# Fitting a minibinder to a DUF1788 protein

Oily side chains gain from being buried, while charged ones pay for leaving water unless they find a partner. A binder must satisfy both on this DUF1788 domain-containing protein from Bacteroidales, where aromatic and aliphatic residues lie among acidic ones. All structures and binding effects described here come from computation, not from experiments.

Target: MTIKELDDKLNSPGFQDTENGDLFYNFFIYQYPAEKEYDIRKQIQEFKQNLIRPTNYVDVLTLDLFEEFCNYLNGQKFLKFDSMLQYLLEKEQEQPDTSDKIFSTLERHAHSEKFVKYLHERIVAHITIDDEYRRPYVFIYGIGTMYPYLRANELLAKYEDYNETGRYKIIIFYPGHREQNSFKLFDTLNDHHTYRATLLINE

Starting binder, 82 residues: MDFEERLRYRLRLAKKYNSDITDELIEEFIEIALRFDEDDFEALFRYVKELTEDDEEKREPYMELYAFALSHFTLLERLRNR

The predicted pose of the binder on its target:
Amino acid sequence: MTIKELDDKLNSPGFQDTENGDLFYNFFIYQYPAEKEYDIRKQIQEFKQNLIRPTNYVDVLTLDLFEEFCNYLNGQKFLKFDSMLQYLLEKEQEQPDTSDKIFSTLERHAHSEKFVKYLHERIVAHITIDDEYRRPYVFIYGIGTMYPYLRANELLAKYEDYNETGRYKIIIFYPGHREQNSFKLFDTLNDHHTYRATLLINE
Amino acid sequence: MDFEERLRYRLRLAKKYNSDITDELIEEFIEIALRFDEDDFEALFRYVKELTEDDEEKREPYMELYAFALSHFTLLERLRNR
């Protein structure tokens, strides 16, 4: 599926209907070559701008996963520091040879129930705004940057308990491709398992 | 500490995730990475992908190192901007 074909799909009334489609799936993956990351990020904003126009009145929530993780960390108080993020910055500057301790802390937080709940709260806050706009779509990107802290399949599995099928569609922009039943991050790194509730938009 | 030394510390961590990663391979990757601007990970990816297109032995290890560098230095960039 080309960018043009994805744009056409996003603008279609049938796809915008969050209760219309597969009974079990509201997670979609759009795979792209990792060298096109800048172009994809630009295109995501163009999709958002096209959809908000009066012909659709669709307001899209866009989530840069890594930015959301940093925002989450910045909201976590830690010891005498104003935030976990500030602690990690100062630790890395003072003692860069503790990189494995910093990594373990980040990995633990990325896998935490609190982080998944933070993401869900962002989605719920978006879709409950009471105005003239419809909010069928959540775009998630920046997956490549979250590796190795958190893999896309792990995120989707953890989010399943919060997922409100029929209220929104999540479109994940993935820098890589599917090979049989697993995804290859950057076309190379095994992302281990495919979450069965996801639909690949482009092959 | 400078970019090269921070990169070296970060990349040594990747040895725990891929046994094909050696200190020699890490130094080869660092030499490549230093050819690019510190924030130009798109260009680094393109070069790593081209370099390893015909080398199956280095393909996964080099991409693992790229991923470890990308995630770490993106974090540091965000910290500097907050």
């Amino acid at each position: 599926m080309t960018i043009k074909e994805l744009d056409d799909k996003l603008n279609s009334p049938g796809f915008q209907d969050t209760e219309n489609g597969d009974l079990f799936y509201n997670f979609f993956i759009y795979q792209y070559p990792a060298e096109k990351e800048y172009d994809i990020r630009k295109q995501i904003q163009e999709f958002k701008q096209n959809l908000i126009r009066p012909t659709n009145y669709v307001d899209v929530l866009t989530l840069d996963l890594f930015e959301e993780f940093c925002n989450y960390l910045n909201g976590q108080k830690f010891l005498k520091f104003d935030s976990m993020l500030q602690y990690l910055l100062e630790k890395e500057q003072e003692q860069p040879d503790t990189s494995d301790k910093i990594f373990s802390t980040l990995e633990r937080h990325a896998h935490s129930e609190k982080f998944v709940k933070y993401l869900h709260e962002r989605i719920v806050a978006h879709i409950t705004i009471d105005d003239e706009y419809r909010r069928p779509y959540v775009f998630i990107y920046g997956i490549g940057t979250m590796y190795p802290y958190l893999r896309a399949n792990e995120l989707l599995a953890k989010y399943e308990d919060y997922n409100e099928t029929g209220r929104y569609k999540i479109i994940i922009f993935y820098p890589g491709h599917r090979e049989q039943n697993s995804f290859k991050l950057f076309d190379t790194l095994n992302d281990h398992h495919t979450y069965r509730a996801t639909l690949l938009i482009n092959e | 500490m400078d970019f090269e030394e921070r990169l070296r510390y970060r990349l040594r961590l990747a040895k725990k995730y891929n046994s094909d990663i050696t200190d020699e391979l890490i130094e080869e990757f660092i030499e490549i990475a230093l050819r690019f601007d510190e924030d130009d990970f798109e260009a680094l990816f393109r070069y790593v992908k081209e370099l390893t297109e015909d080398d199956e032995e280095k393909r996964e290890p080099y991409m693992e190192l790229y991923a470890f560098a990308l995630s770490h230095f993106t974090l540091l960039e965000r910290l500097r901007n907050r």

Each step makes one swap in the best design so far and is compared with that design.

## Step 1: p.Thr74Tyr

Binder Thr74, in helix 4, rests against target Phe66 and Thr145. The predicted effect of tyrosine is neutral, and the swap is not kept. The ring meets the same partners, so its extra bulk seems to buy nothing.

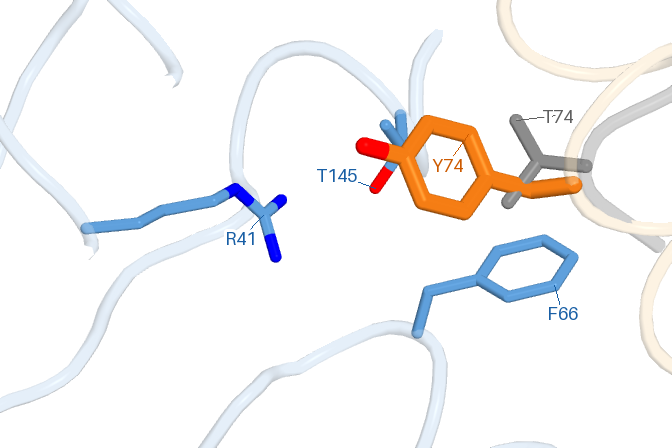
The p.Thr74Tyr swap, with the old side chain gray, the new one orange, and target Arg41, Phe66 and Thr145 blue. Here and below, any dashes link polar atoms that lie close in one sampled model; only those that persist from model to model count as bonds in the text.

## Step 2: p.Ser71Ala

Binder Ser71, also in helix 4, only grazes target Phe66, Thr145, Tyr147, Pro148 and Tyr149. Alanine has a negative predicted effect. It settles against Pro148 and Tyr149, but binder Arg6 and His72 lose polar links to target Glu92. The hydroxyl may matter, although serine shows no hydrogen bond to the target.

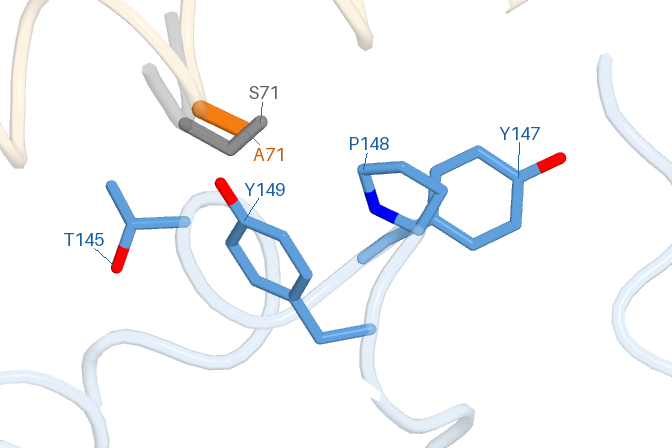
The p.Ser71Ala swap beside target Thr145, Tyr147, Pro148 and Tyr149.

## Step 3: p.Phe68Leu

In helix 4, binder Phe68 leans on target Pro148. With leucine, the predicted effect is negative. The contact survives, but proline often stacks well on aromatic rings, and a branched chain may be a poorer substitute.

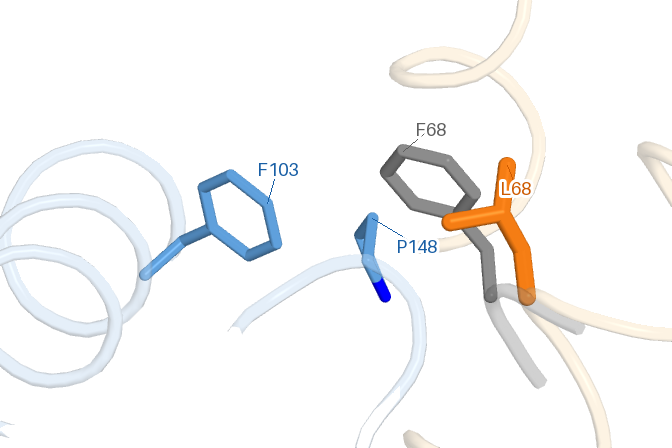
The p.Phe68Leu swap near target Phe103 and Pro148.

## Step 4: p.Arg6Tyr

From helix 1, binder Arg6 forms a salt bridge with target Glu92 and hydrogen-bonds to its backbone. Tyrosine's predicted effect is negative. It finds no stable partner, suggesting that this acidic edge suits arginine's reach and charge better.

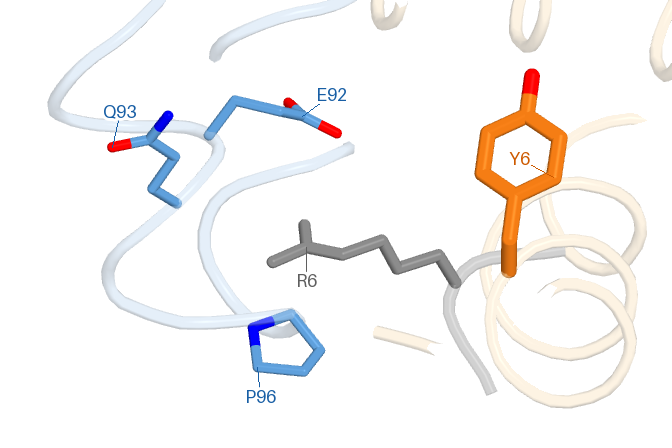
The p.Arg6Tyr swap with target Glu92, Gln93 and Pro96.

## Step 5: p.Ser71Val

Valine replaces binder Ser71, which brushes target Thr145 and the loop beyond it. The predicted effect is negative. Valine contacts target Thr145 and Tyr149, yet hydrogen bonds vanish at binder Arg6 and Arg46. As with alanine, added nonpolar contact apparently fails to make up for losing serine.

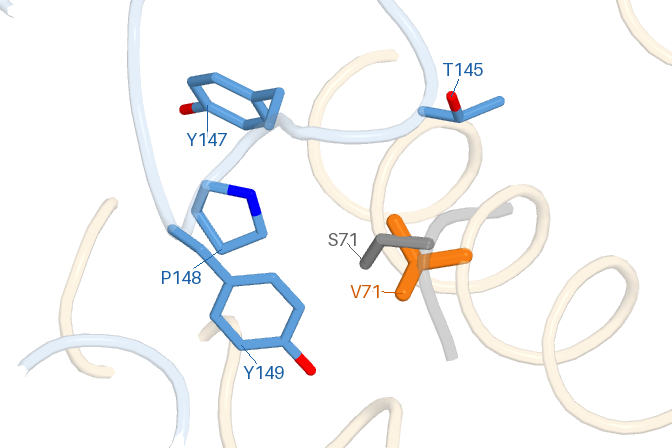
The p.Ser71Val swap among target Thr145, Tyr147, Pro148 and Tyr149.

## Step 6: p.Glu64Pro

Binder Glu64, in helix 4, hydrogen-bonds to target Tyr147 and lies against both it and Leu189. Proline has a strongly negative predicted effect. No reliable bound arrangement emerges, so new contacts cannot be read. Proline cannot make glutamate's hydrogen bond and lacks the backbone NH that a helix uses, and either could contribute.

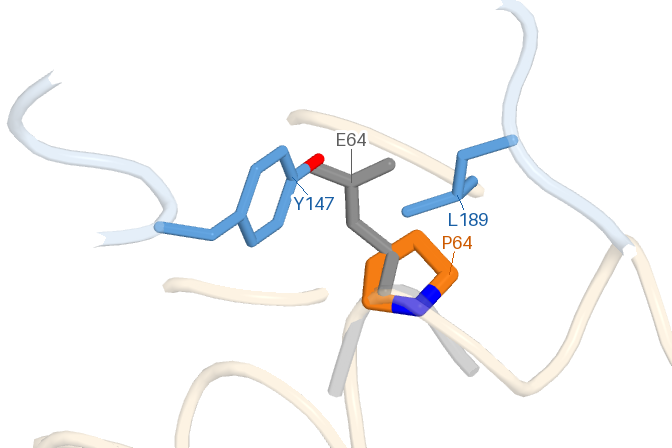
The p.Glu64Pro swap by target Tyr147 and Leu189.

## Step 7: p.Ser71Pro

Proline now takes the place of binder Ser71 and its faint contacts around target Tyr149. The predicted effect comes out negative. The ring touches target Phe66 and Tyr149, while salt bridges from binder Arg6 and Lys49 disappear. Helix strain may add to the cost of losing a small polar side chain.

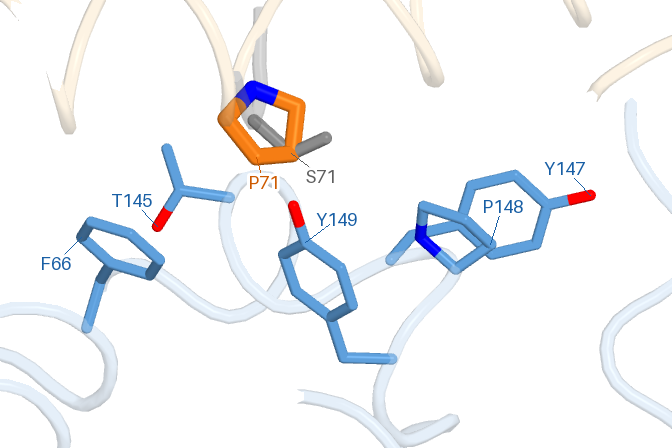
The p.Ser71Pro swap with target Phe66, Thr145, Tyr147, Pro148 and Tyr149.

## Step 8: p.Ala67Val

Binder Ala67, in helix 4, tucks against target Tyr147 and Phe186. For valine, the predicted effect is strongly negative. It also reaches target Pro148 and Leu189, but binder Glu64 no longer packs against Tyr147. The space probably fits little more than a methyl group, so the added contacts may signal crowding.

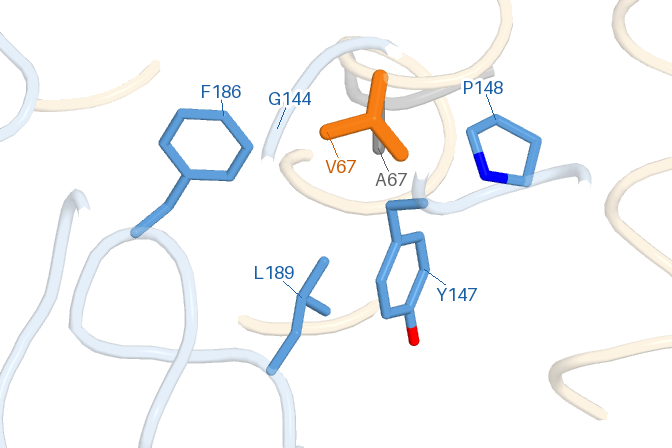
The p.Ala67Val swap amid target Gly144, Tyr147, Pro148, Phe186 and Leu189.

## Step 9: p.Leu76Pro

Further along helix 4, binder Leu76 lies against target Glu92. Putting proline here has a negative predicted effect. It still touches Glu92, but binder Arg6 loses its bonds to that residue, perhaps because a distorted helix shifts the fit.

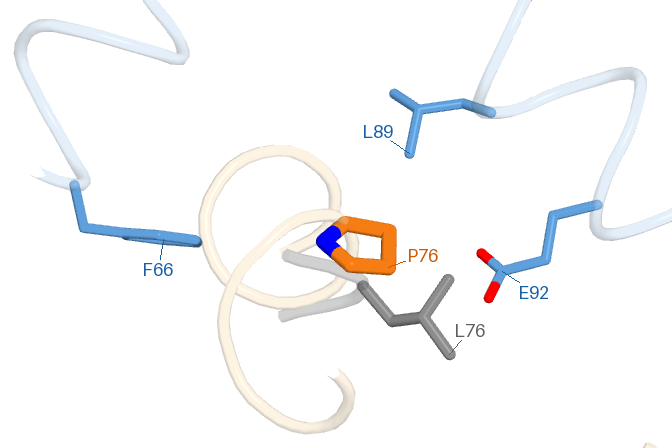
The p.Leu76Pro swap near target Phe66, Leu89 and Glu92.

## Step 10: p.Arg59Tyr

Early in helix 4, binder Arg59 rests on target Thr188. The predicted effect of tyrosine is negative. It keeps that contact and adds a hydrogen bond to the backbone of target Phe186, so the contacts do not explain the result.

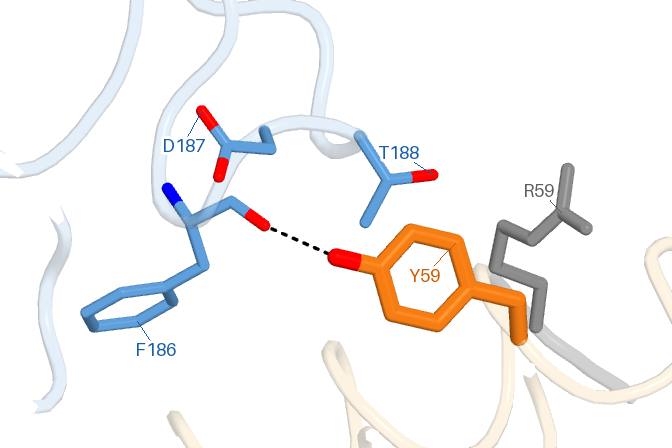
The p.Arg59Tyr swap beside target Phe186, Asp187 and Thr188.

## Step 11: p.Tyr17Leu

Binder Tyr17, in helix 1, meets target Phe103. Leucine gives a negative predicted effect. It also reaches Phe103, but may fit less well without an aromatic face, and it has no hydroxyl to offer nearby target Glu107.

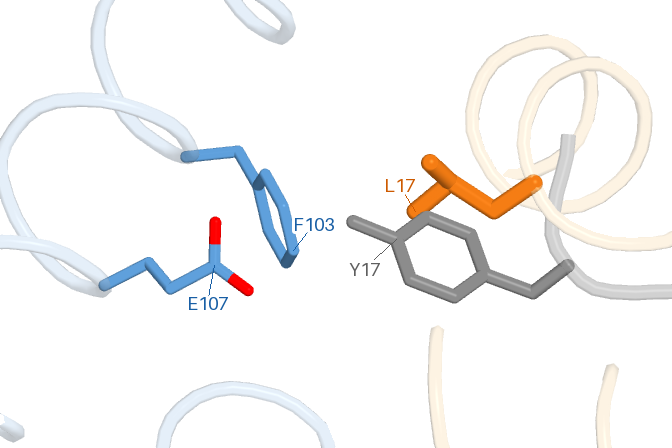
The p.Tyr17Leu swap with target Phe103 and Glu107.

## Step 12: p.Leu75Ser

In helix 4, binder Leu75 sits against target Phe66. With serine, the predicted effect is negative. The contact remains, but a short polar side chain probably covers this oily patch poorly.

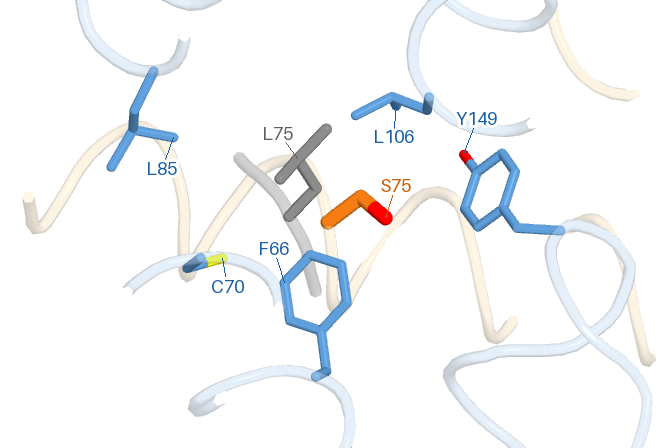
The p.Leu75Ser swap among target Phe66, Cys70, Leu85, Leu106 and Tyr149.

## Step 13: p.Leu79Trp

Near the end of helix 4, binder Leu79 touches target Leu89. Tryptophan's predicted effect is neutral, so the starting design remains the best design so far. The ring contacts target Cys70 and Leu85 instead, apparently trading one hydrophobic patch for another.

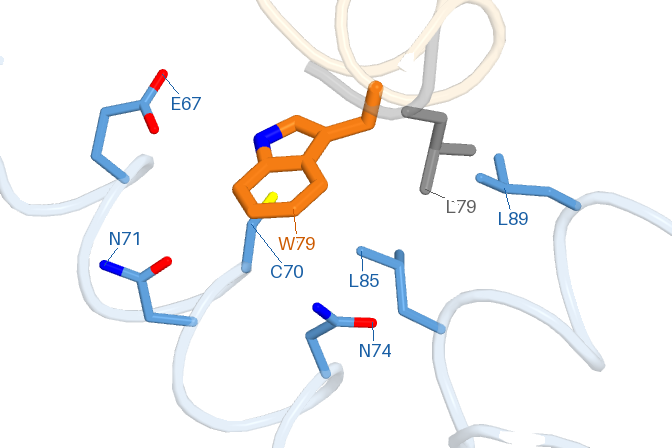
The p.Leu79Trp swap near target Glu67, Cys70, Asn71, Asn74, Leu85 and Leu89.

## Step 14: p.Arg78Trp

Binder Arg78, in helix 4, lies along target Phe66, Glu67 and Cys70 and forms a salt bridge with Glu67. The predicted effect of tryptophan is positive, and the swap is carried forward. The ring covers target Cys70 and Leu85, while binder Phe68 gains contact with target Phe103. Burying this patch while Leu79 stays in place plausibly outweighs the lost salt bridge.

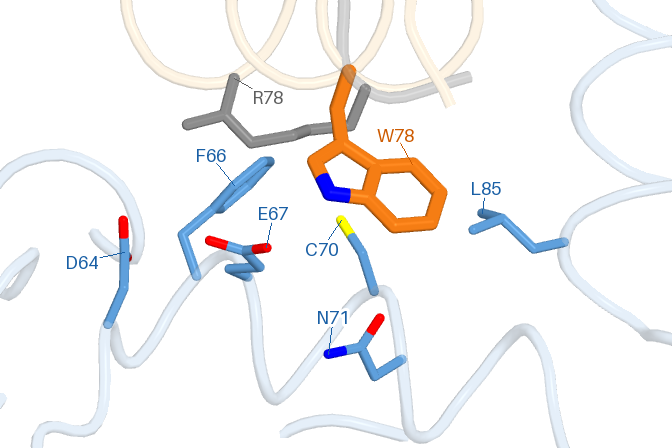
The p.Arg78Trp swap with target Asp64, Phe66, Glu67, Cys70, Asn71 and Leu85.

## Step 15: p.Tyr66Met

In the Trp78 design, binder Tyr66 of helix 4 touches target Phe186. Methionine has a negative predicted effect. It makes no lasting target contact, so the flexible chain seems unable to stand in for the ring.

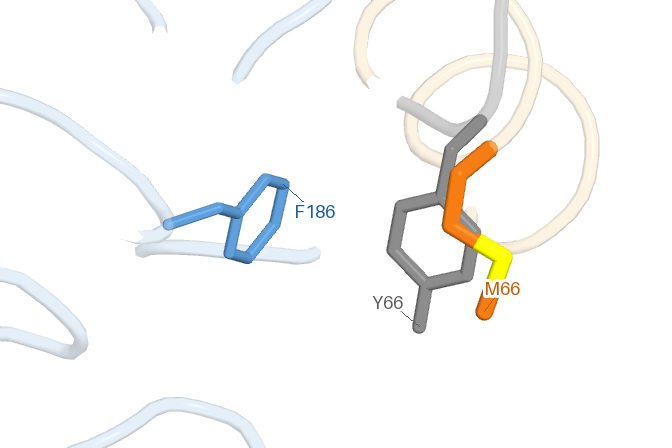
The p.Tyr66Met swap beside target Phe186.

## Step 16: p.Ser71Leu

In the best design so far, binder Ser71 rests against target Tyr149. For leucine, the predicted effect is strongly negative. It keeps that partner, but binder Phe68 loses target Phe103. Every nonpolar replacement tried here fares worse than serine, and the bulkiest costs most, suggesting a tight spot that prefers a small polar group.

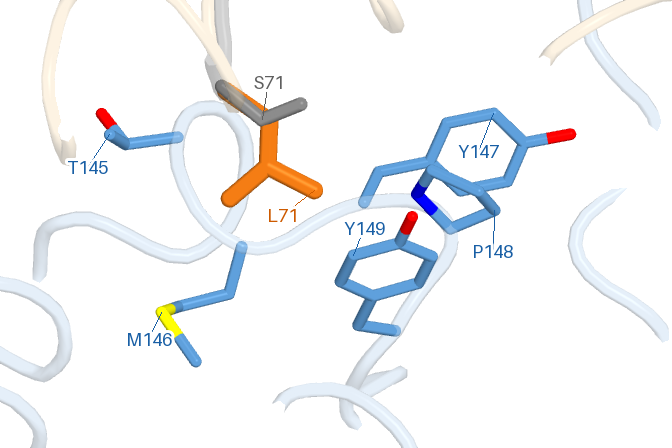
The p.Ser71Leu swap by target Thr145, Met146, Tyr147, Pro148 and Tyr149.

## Step 17: p.Thr74Ser

Binder Thr74 still contacts target Phe66 and Thr145. The predicted effect of serine is positive, and the swap is kept. Serine touches only Phe66, while binder Met1 and Arg6 engage target Gln93 and Arg6 gives up its salt bridge to target Glu92. The binder may settle differently, but since tyrosine was tolerated earlier, simple crowding does not explain the gain.

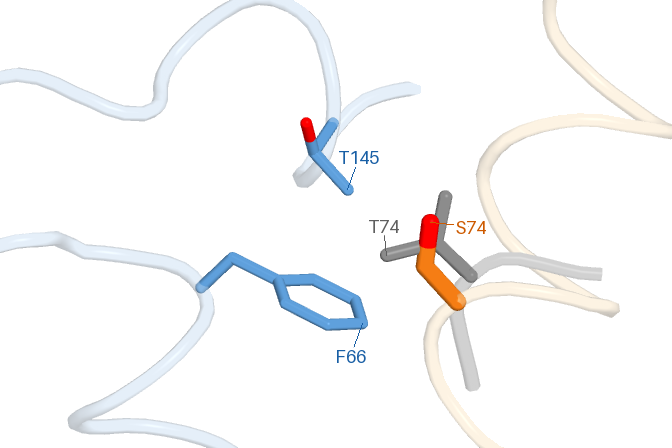
The p.Thr74Ser swap with target Phe66 and Thr145.

## The resulting design

The best design overall combines p.Arg78Trp and p.Thr74Ser. It is predicted to be far better than the start, with a confidently modelled interface.

Final binder: MDFEERLRYRLRLAKKYNSDITDELIEEFIEIALRFDEDDFEALFRYVKELTEDDEEKREPYMELYAFALSHFSLLEWLRNR

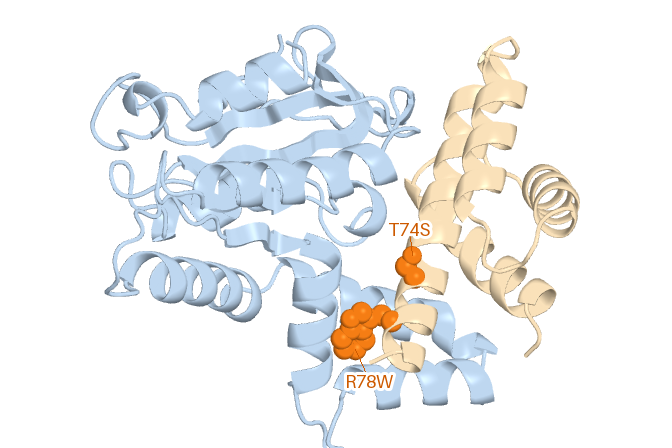
The final complex, with the target pale blue, the binder pale orange and the changed side chains as orange spheres.

## What this target wants

The predictions favor an interface carried by binder helix 4. Toward its end, they favor Trp78 over target Cys70 and Leu85, where it also hydrogen-bonds to Glu67 in the final model. Binder Leu75 covers target Phe66, and Leu76 and Leu79 meet target Leu89. Along the target's Thr145 to Tyr149 stretch, the preferred binder residues are a small Ala67 and Ser71, an aromatic Phe68 and a hydrogen-bonding Glu64. Serine is favored at binder position 74, as are Arg59 and Tyr66, although Tyr66 shows no steady target contact in the final model.

Helix 1 adds support, with binder Arg6 near target Glu92 and Gln93, and Tyr17 against target Phe103 and Glu107. From helix 3, the untested Phe45 rests on target Phe186.

The predictions disfavor proline within helix 4, added bulk at binder position 67, nonpolar replacements for Ser71, serine in place of Leu75, and loss of the rings at 17, 66 and 68. Extra contacts alone are no sign of a better predicted fit.